The surface we are looking at is mostly helical, with a few loops at its edge, and it mixes hydrophobic side chains with charged and polar ones. It belongs to a carboxymuconolactone decarboxylase-like domain-containing protein from Bacteroidota, and a 79-residue minibinder is designed to cover it.

Here is the target: MKKERINYQEAPKEIYELMLNIESYLKKCGIDHSLIELIKIRTSQINGCGYCLDMHHKDALKAGEEFKRLYLLPAWEESPVYSEKERIVLNLTEVLTKLSSSSAGVVEEAYQKMSGHYSKTQIAQIVFAICQINSWNRIAITFGNIPGSYEVG

And here is the starting binder: GEQERKNAESRETFRFIARFASRKRRNGEPAVIPPSAARLLRGMLRQAEREADLSDPETRREQERARRLLNELIRQAFQ

A model of the two together, with the target as the first chain:
Amino acid sequence: MKKERINYQEAPKEIYELMLNIESYLKKCGIDHSLIELIKIRTSQINGCGYCLDMHHKDALKAGEEFKRLYLLPAWEESPVYSEKERIVLNLTEVLTKLSSSSAGVVEEAYQKMSGHYSKTQIAQIVFAICQINSWNRIAITFGNIPGSYEVG
Amino acid sequence: GEQERKNAESRETFRFIARFASRKRRNGEPAVIPPSAARLLRGMLRQAEREADLSDPETRREQERARRLLNELIRQAFQ
């Protein structure tokens, strides 16, 4: 049976407070919440974070997201169910999550596509959302948080 | 001993949850959080409740305050 290495109670609360404040900002900043959930789910698929996948799939479905848009997400390039604005953000999500495999030219191209549809402020907010979920993924994987454990008890 | 340490950790968690859940926006309204943050906080609360000796009056009072405040925040987060 897999065992958690560090649970949330054992970790410094101040760090969680800082990260939760960023979550609160992203909730209020005006970026569509459906888009933020797609970012979080796609990033979590790439990084293999089961804890975050379980959580964000549930959150997206509860908020009214279509099941098809979730199960096709690993193949989003081949799938017609995402808008052009969503596809541009999903591309940036891929590039920034796989950053060590992304050339400067690939990053530049992803940015230019974003700038055609989003303001600099919106791009920064989306980039922070991508960074935030990447951080949560790394934390959850390292700590060994078990998918669904947040609902026990 | 170990239970005393767990109680101290749990009281710290209860206090954190109560402080975070009681935060106000500039207009006096409670803070807005996404559902994932609410789930994380609920998980923290439930784990602290499982590990704490709730027969201890101080720990019980802090647990009850944290749960009440978090339930209010969660209700608003899912509106």

Every structure and outcome you will meet is computed, with each interface judged from a prediction rather than an experiment. Mutations are always in the binder, and each trial is compared with the parent sequence, the best design so far.

## Trial 1

We begin with F16Y/R19E/R39Q/R46H. On the binder's first helix, F16 rests against target K13, E17 and L20, and R19 pairs with target E17. On the second, R39 forms salt bridges to target D59 and E151, while R46 hydrogen-bonds to the E151 backbone.

When it comes to this set, predicted binding gets worse, and no reliable pose emerges. Losing arginines that face acidic residues is a plausible cause, though we cannot separate the mutations.

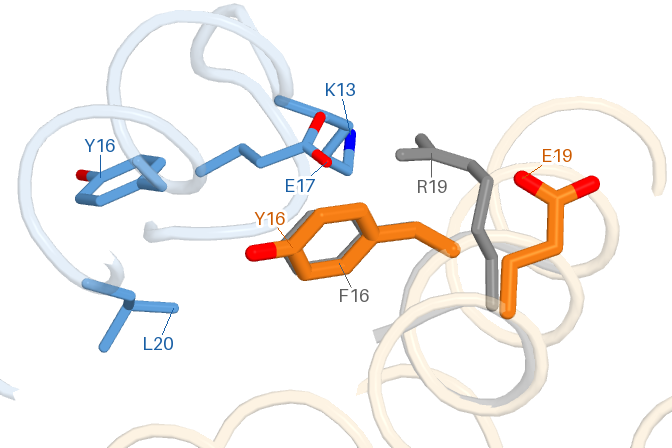
F16Y and R19E are overlaid on the parent's pose near target K13, Y16, E17 and L20, with old side chains gray, new ones orange and target residues blue. The close-ups each come from a single predicted structure, whose polar contacts are dashed; some don't hold up in repeat predictions, and the text doesn't count them.

## Trial 2

Next comes E9D/T13V/A37N/E51R. Binder E9 leans on target Q9, T13 and E51 both hydrogen-bond to that glutamine, and A37 grazes target L20.

The status here is diminished predicted affinity, with no dependable placement of the binder. Valine cannot make threonine's hydrogen bond, so disruption around target Q9 may contribute.

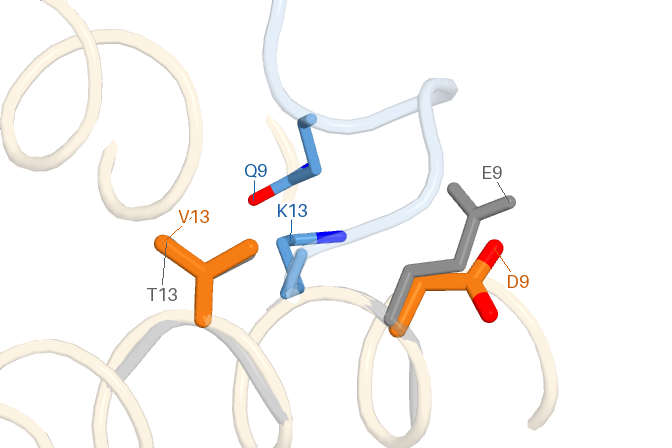
T13V and E9D are laid onto the parent's pose beside target Q9 and K13.

## Trial 3

Now take a single mutation, L41Q. This leucine, on the second helix, packs against target L20.

Predicted affinity turns out lower, and the model no longer settles on a pose. The likely reason is that a polar amide is a poor partner for the target's leucine, where two hydrocarbon side chains could shield each other from water.

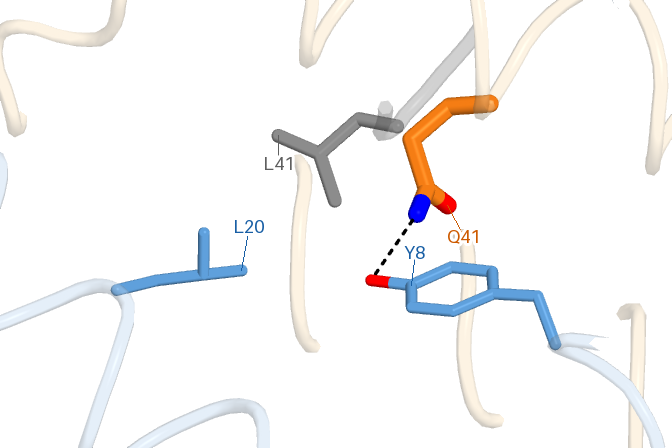
L41Q is shown with target Y8 and L20.

## Trial 4

Consider E9R/L40I/A48M. Binder E9 lies against target Q9, which A48 just brushes, and L40 sits against the target's aromatic Y8 and W136.

With these in place, the binder is expected to bind worse, and its position becomes uncertain. Two longer side chains might crowd target Q9, but we have no trustworthy contacts to check.

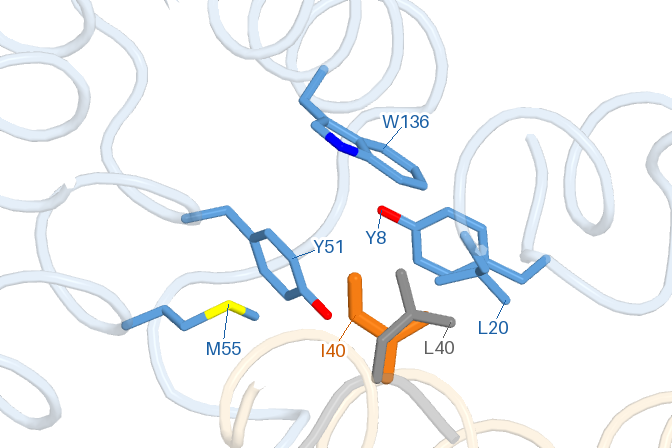
L40I appears among target Y8, L20, Y51, M55 and W136.

## Trial 5

In T13H/F16Y/R39N, we replace the threonine bonded to target Q9, the phenylalanine lying across target K13, E17 and L20, and the arginine bridging to target D59 and E151.

Here, modelled binding gets worse, again without a credible pose. Asparagine has neither arginine's reach nor its charge, although the two ring substitutions could matter as well.

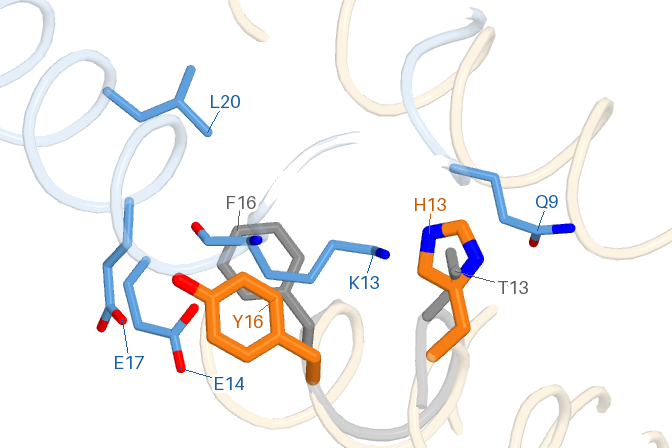
F16Y and T13H are placed on the parent's pose near target Q9, K13, E17 and L20.

## Trial 6

Our next set is E9A/L40I/Q47P/E51K. Binder E9 and E51 meet target Q9, L40 contacts target Y8 and W136, and Q47 rests on target N7.

Predicted affinity is roughly retained, and we keep the parent sequence. I40 still packs against target W136, but A9, P47 and K51 make only glancing contacts. Binder T13 gives up its bond to target Q9 and leans on target K13. So the hydrogen bonds to Q9 seem negotiable, and L40I is tolerated in this company.

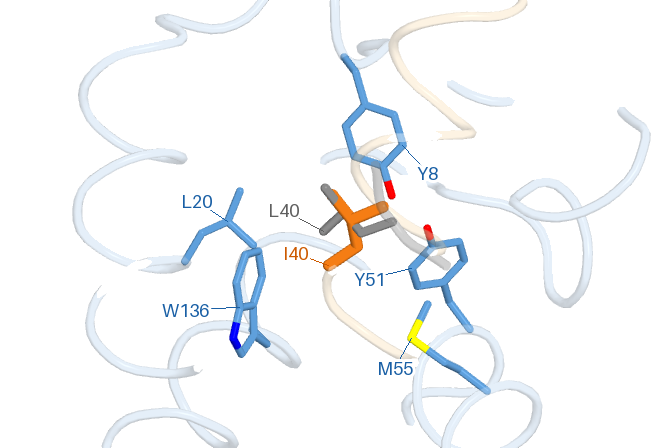
L40I is drawn with target Y8, L20, Y51, M55 and W136.

## Trial 7

Turn to F16R/R39E/R50A. F16 covers target K13, E17 and L20. R39 packs along target M55 and Y150 as well as making its salt bridges, and R50 hydrogen-bonds to the backbone of target V152.

Computed affinity comes out lower, with no convincing bound arrangement. A glutamate facing target D59 and E151 should be repelled, which is one possible explanation among the mutations.

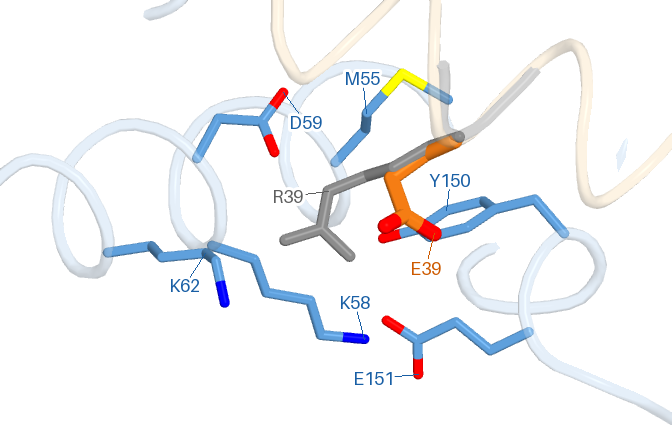
R39E is overlaid on the parent's pose near target M55, D59, Y150 and E151.

## Trial 8

Now we try F16D/P34Y/S36L/F78Q. Besides F16 on its patch, this involves P34, in the binder's loop, against target E23 and K27; S36, against target M55 and D59; and F78, on the third helix, against target K62.

The model suggests this binder holds the target less well, and cannot place it with confidence. Aspartate would trade a broad ring for a negative charge near target E17, though the added bulk at 34 and 36 is also suspect.

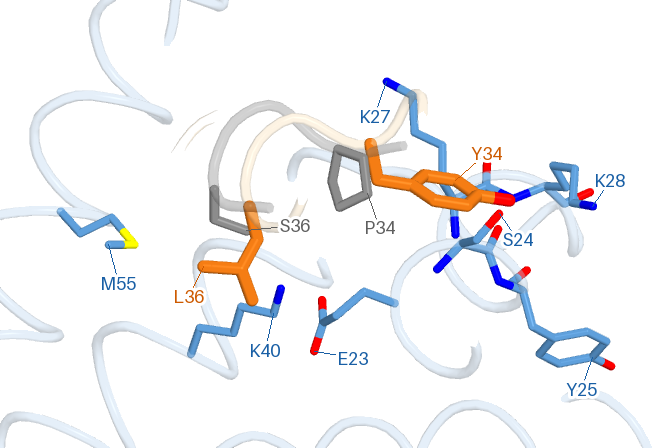
P34Y and S36L are shown near target E23, S24, K27, K40 and M55.

## Trial 9

Here is E9L on its own. The glutamate, on the first helix, packs against target Q9.

With this mutation, predicted binding gets better, and E9L enters the parent sequence. The leucine only skims target Q9 and K13, while binder K24 picks up a hydrogen bond to target N21. Those contacts hardly explain the gain. Perhaps an uncharged, helix-friendly side chain suits this spot: aspartate and arginine appeared in weaker sets and alanine in a neutral one, although none was tested alone.

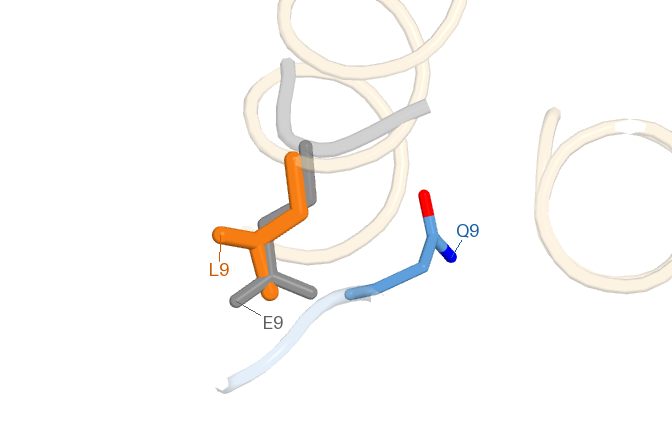
E9L is shown beside target Q9.

## Trial 10

We move to F20L/V32E/P34A/R46H. Binder F20 packs against target L20, and R46 bonds to the target E151 backbone. In the loop, V32 touches target S24, K27 and K28, and P34 touches target E23 and K27.

The status is reduced predicted affinity. E32 forms a salt bridge with target K27, but the new leucine contacts target E17 instead of L20, A34 makes little contact, and H46 finds no lasting partner. Binder R23 also loses its salt bridge to target E17. The shorter side chains at 20 and 46 may leave too much uncovered.

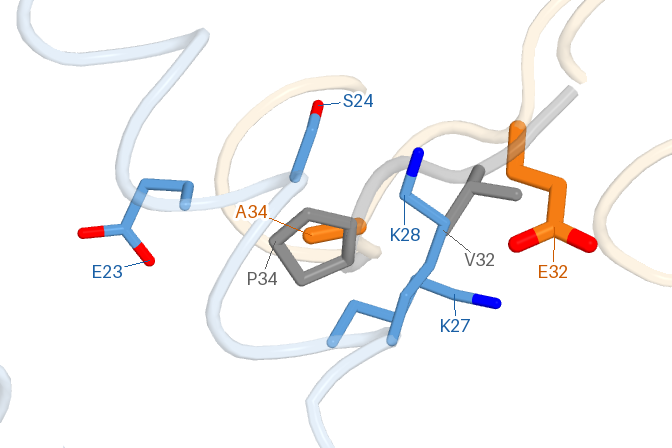
V32E and P34A are drawn with target E23, S24, K27 and K28.

## Trial 11

Now look at K24L/I33L/P34A/A37S. Binder K24 hydrogen-bonds to target N21 and S24, and P34 rests on target E23 and K27. I33 lightly touches target S24 and K27, as A37 does target L20.

Predicted affinity turns out much higher, and all four mutations are carried forward. L24 has no persistent contact, and A34 and S37 only brush the target. But the backbones of L33 and A31 now hydrogen-bond to target K27, and binder R23 bonds to target N21. The loop may be seating itself better, though no single mutation can take the credit; P34A was also in the previous, weaker set.

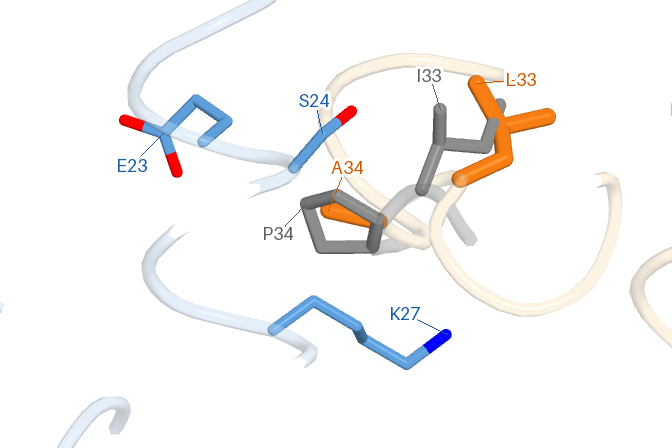
P34A and I33L appear beside target E23, S24 and K27.

## Trial 12

A52G removes a methyl group from a binder loop residue that has no regular contact with the target.

With glycine in place, the binder plausibly binds about the same in the model, so the parent sequence stays. Glycine makes no steady contact either, which probably explains the indifference. Contacts shift elsewhere, including loss of A31's bond to target K27, so that bond appears dispensable.

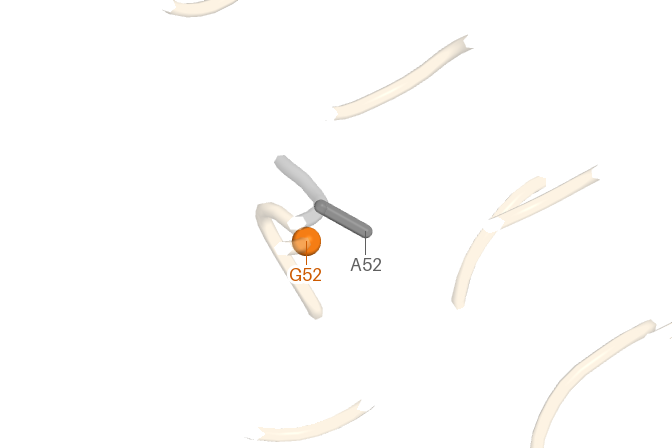
A52G is shown with no target residue close enough to draw.

## Trial 13

Let us take V32E by itself. The valine packs against target S24 and K28, and its backbone hydrogen-bonds to S24.

When it comes to V32E, predicted binding stays about where it was, and we leave it out. Glutamate preserves those contacts and adds a salt bridge to target K28. Such a pair may earn little, because both charges already interact well with water.

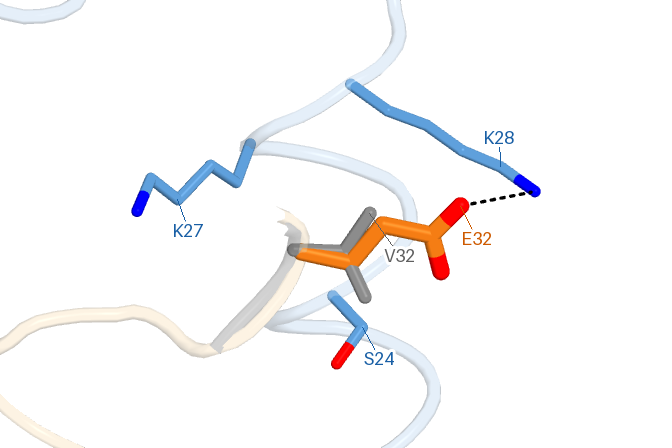
V32E is drawn with target S24, K27 and K28.

## Trial 14

Next is E12P/S37E/L45F. Binder E12 forms a salt bridge with target K13, S37 sits lightly against target L20 and E23, and L45 has no consistent target contact.

Predicted affinity is sharply diminished, and no reliable pose remains. Proline could disrupt the first helix, glutamate could repel target E23, and phenylalanine could strain the binder's own packing. We cannot tell which matters.

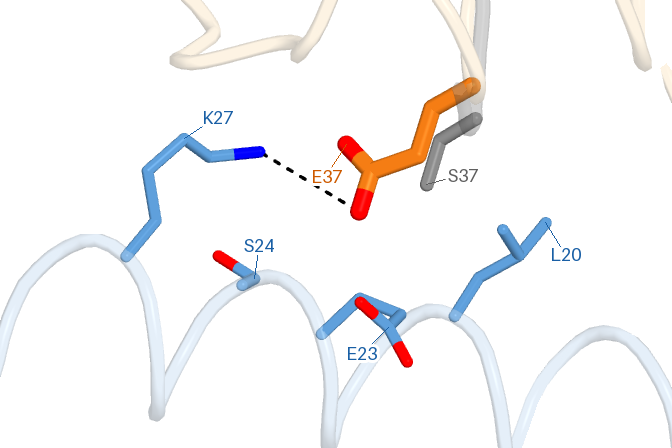
S37E is shown near target L20, E23, S24 and K27.

## Trial 15

R5N alters an arginine near the start of the first helix that only grazes target E10.

Computed affinity turns out essentially unchanged, and the parent sequence stands. Asparagine keeps no steady contact, and binder E12 loses its salt bridge to target K13. These peripheral charges apparently contribute little.

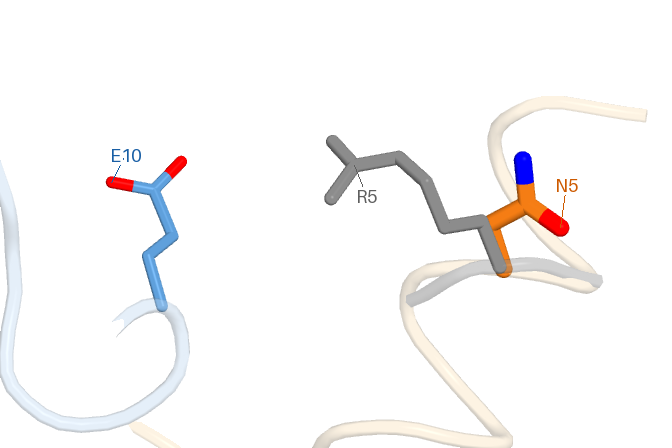
R5N is shown beside target E10.

## Trial 16

Now consider S10Y. This small serine on the first helix hydrogen-bonds to target Q9.

With tyrosine here, the binder is expected to bind far worse. The ring packs against target Q9, as binder T13 now does, but the serine's bond is gone. So are the links from binder E51 to target Q9, E12 to target K13, and R46 to the target Y150 backbone. Since trial 6 tolerated losing bonds to Q9, I suspect the bulk, which may nudge the binder out of position.

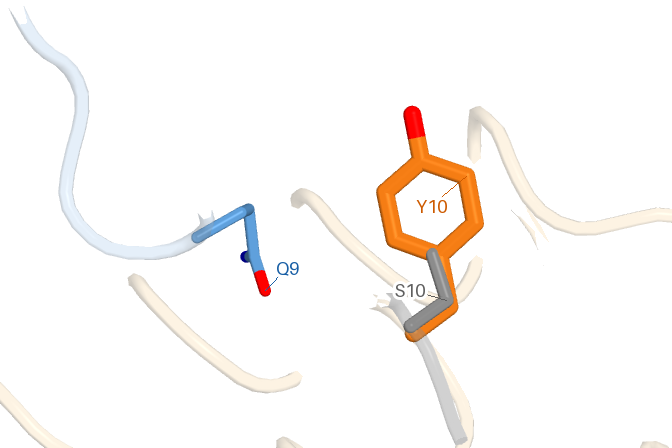
S10Y is shown beside target Q9.

## Trial 17

We come to R25L/A31P/L40I. Binder R25 has no steady target contact, the A31 backbone bonds to target K27, and L40 now packs against target Y16, L20 and W136.

For this set, predicted binding gets better, and all three join the parent sequence. I40 packs against target Y8, M55 and W136, while L25 and P31 make no lasting contact. Binder V32 gains packing on target K27, and A34 on target E23. Proline may steady the loop, or isoleucine may fit better here, but L40I also appeared in a weaker and a neutral set, so the credit remains unassigned.

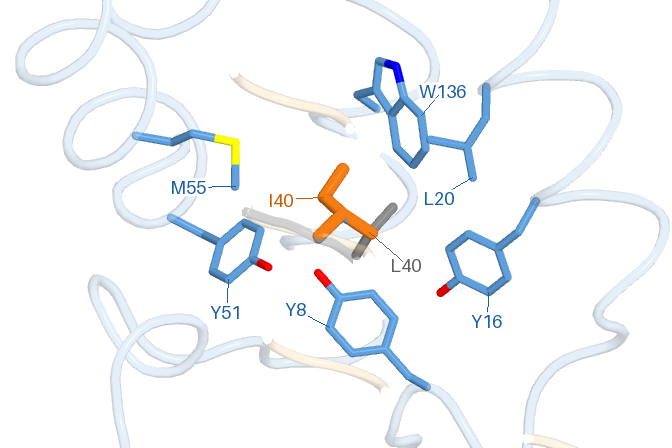
L40I is drawn among target Y8, Y16, L20, Y51, M55 and W136.

## Trial 18

Take L24F/L33N/R39N/R50E. Binder L24 skims target N21 and S24, and the L33 backbone bonds to target K27. R39 pairs with target D59 and E151, and R50 bonds to the target V152 backbone.

Predicted affinity is greatly diminished, and the model loses its confidence in the pose. Removing both arginines and adding a negative charge near the target's acidic tail is a plausible cause, though the other mutations may share it.

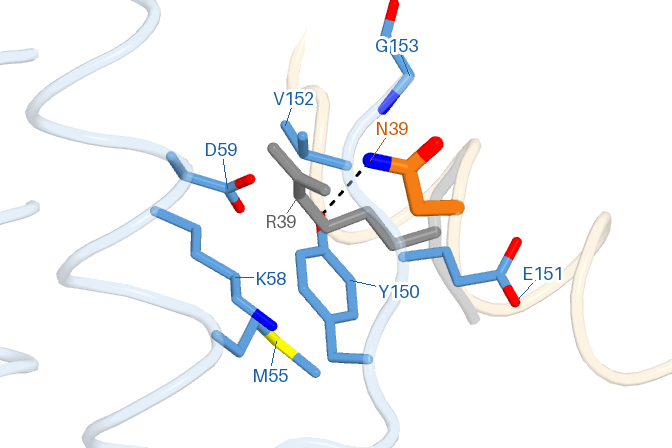
R39N is shown near target M55, D59, Y150, E151 and V152.

## Trial 19

Now we have E12Y/F16Y/V32H/A48S. Binder E12 brushes target K13, F16 packs against target K13 and E17, V32 meets target S24, K27 and K28, and A48 grazes target Q9.

Modelled affinity turns out far lower, with no dependable pose. F16Y again appears in a weaker set, this time with R39 intact. Its hydroxyl may fit poorly, but the new rings at 12 and 32 could equally be responsible.

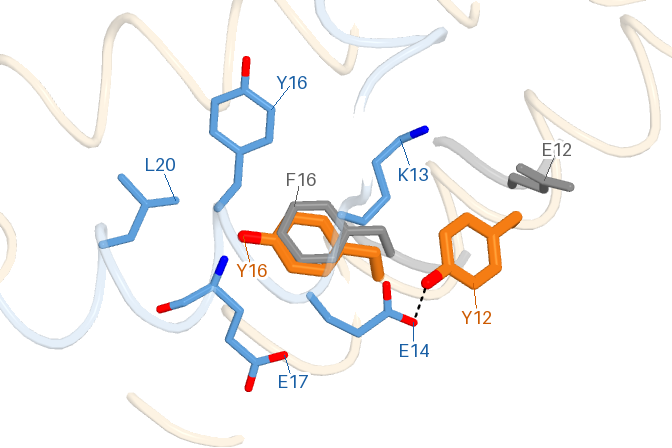
F16Y and E12Y appear near target K13, E14, Y16, E17 and L20.

## What this target wants

The best design overall comes from trial 17 and carries E9L/K24L/R25L/A31P/I33L/P34A/A37S/L40I. Its interface is modelled with confidence, and it is predicted to bind far better than the starting design.

Here is its sequence: GEQERKNALSRETFRFIARFASRLLRNGEPPVLAPSSARILRGMLRQAEREADLSDPETRREQERARRLLNELIRQAFQ

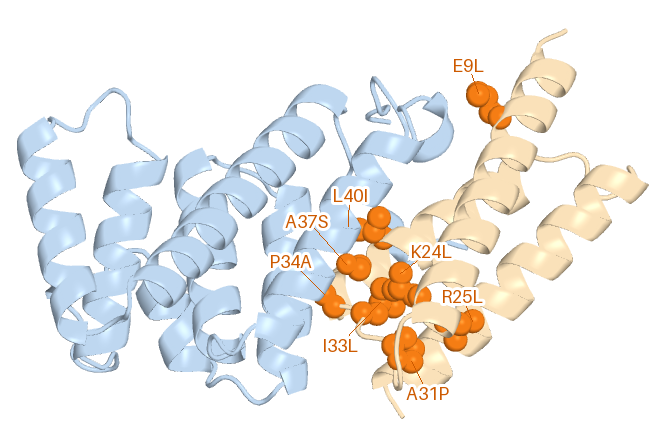
The whole final complex shows the target in pale blue, the binder in pale orange and the side chains that differ from the start as orange spheres.

The predictions favor a hydrophobic center, with binder F20 and L41 on target L20, I40 against target Y8, M55 and W136, and M44 against target Y8 and Y16. Beside it, they favor keeping F16 over target K13 and E17, and long, positive side chains at 39, 46 and 50 for target D59 and the tail around E151. Every set that replaced F16 or one of these arginines fared worse, although always with other mutations present.

Near target Q9, the predictions favor leucine at binder position 9 and a small serine at 10. Along target S24 and K27, they favor a loop that makes backbone hydrogen bonds through 32 and 33, while an extra salt bridge there brings no clear benefit. The clearest things to avoid, each shown by a single mutation, are a polar side chain like glutamine at 41 and a bulky ring like tyrosine at 10.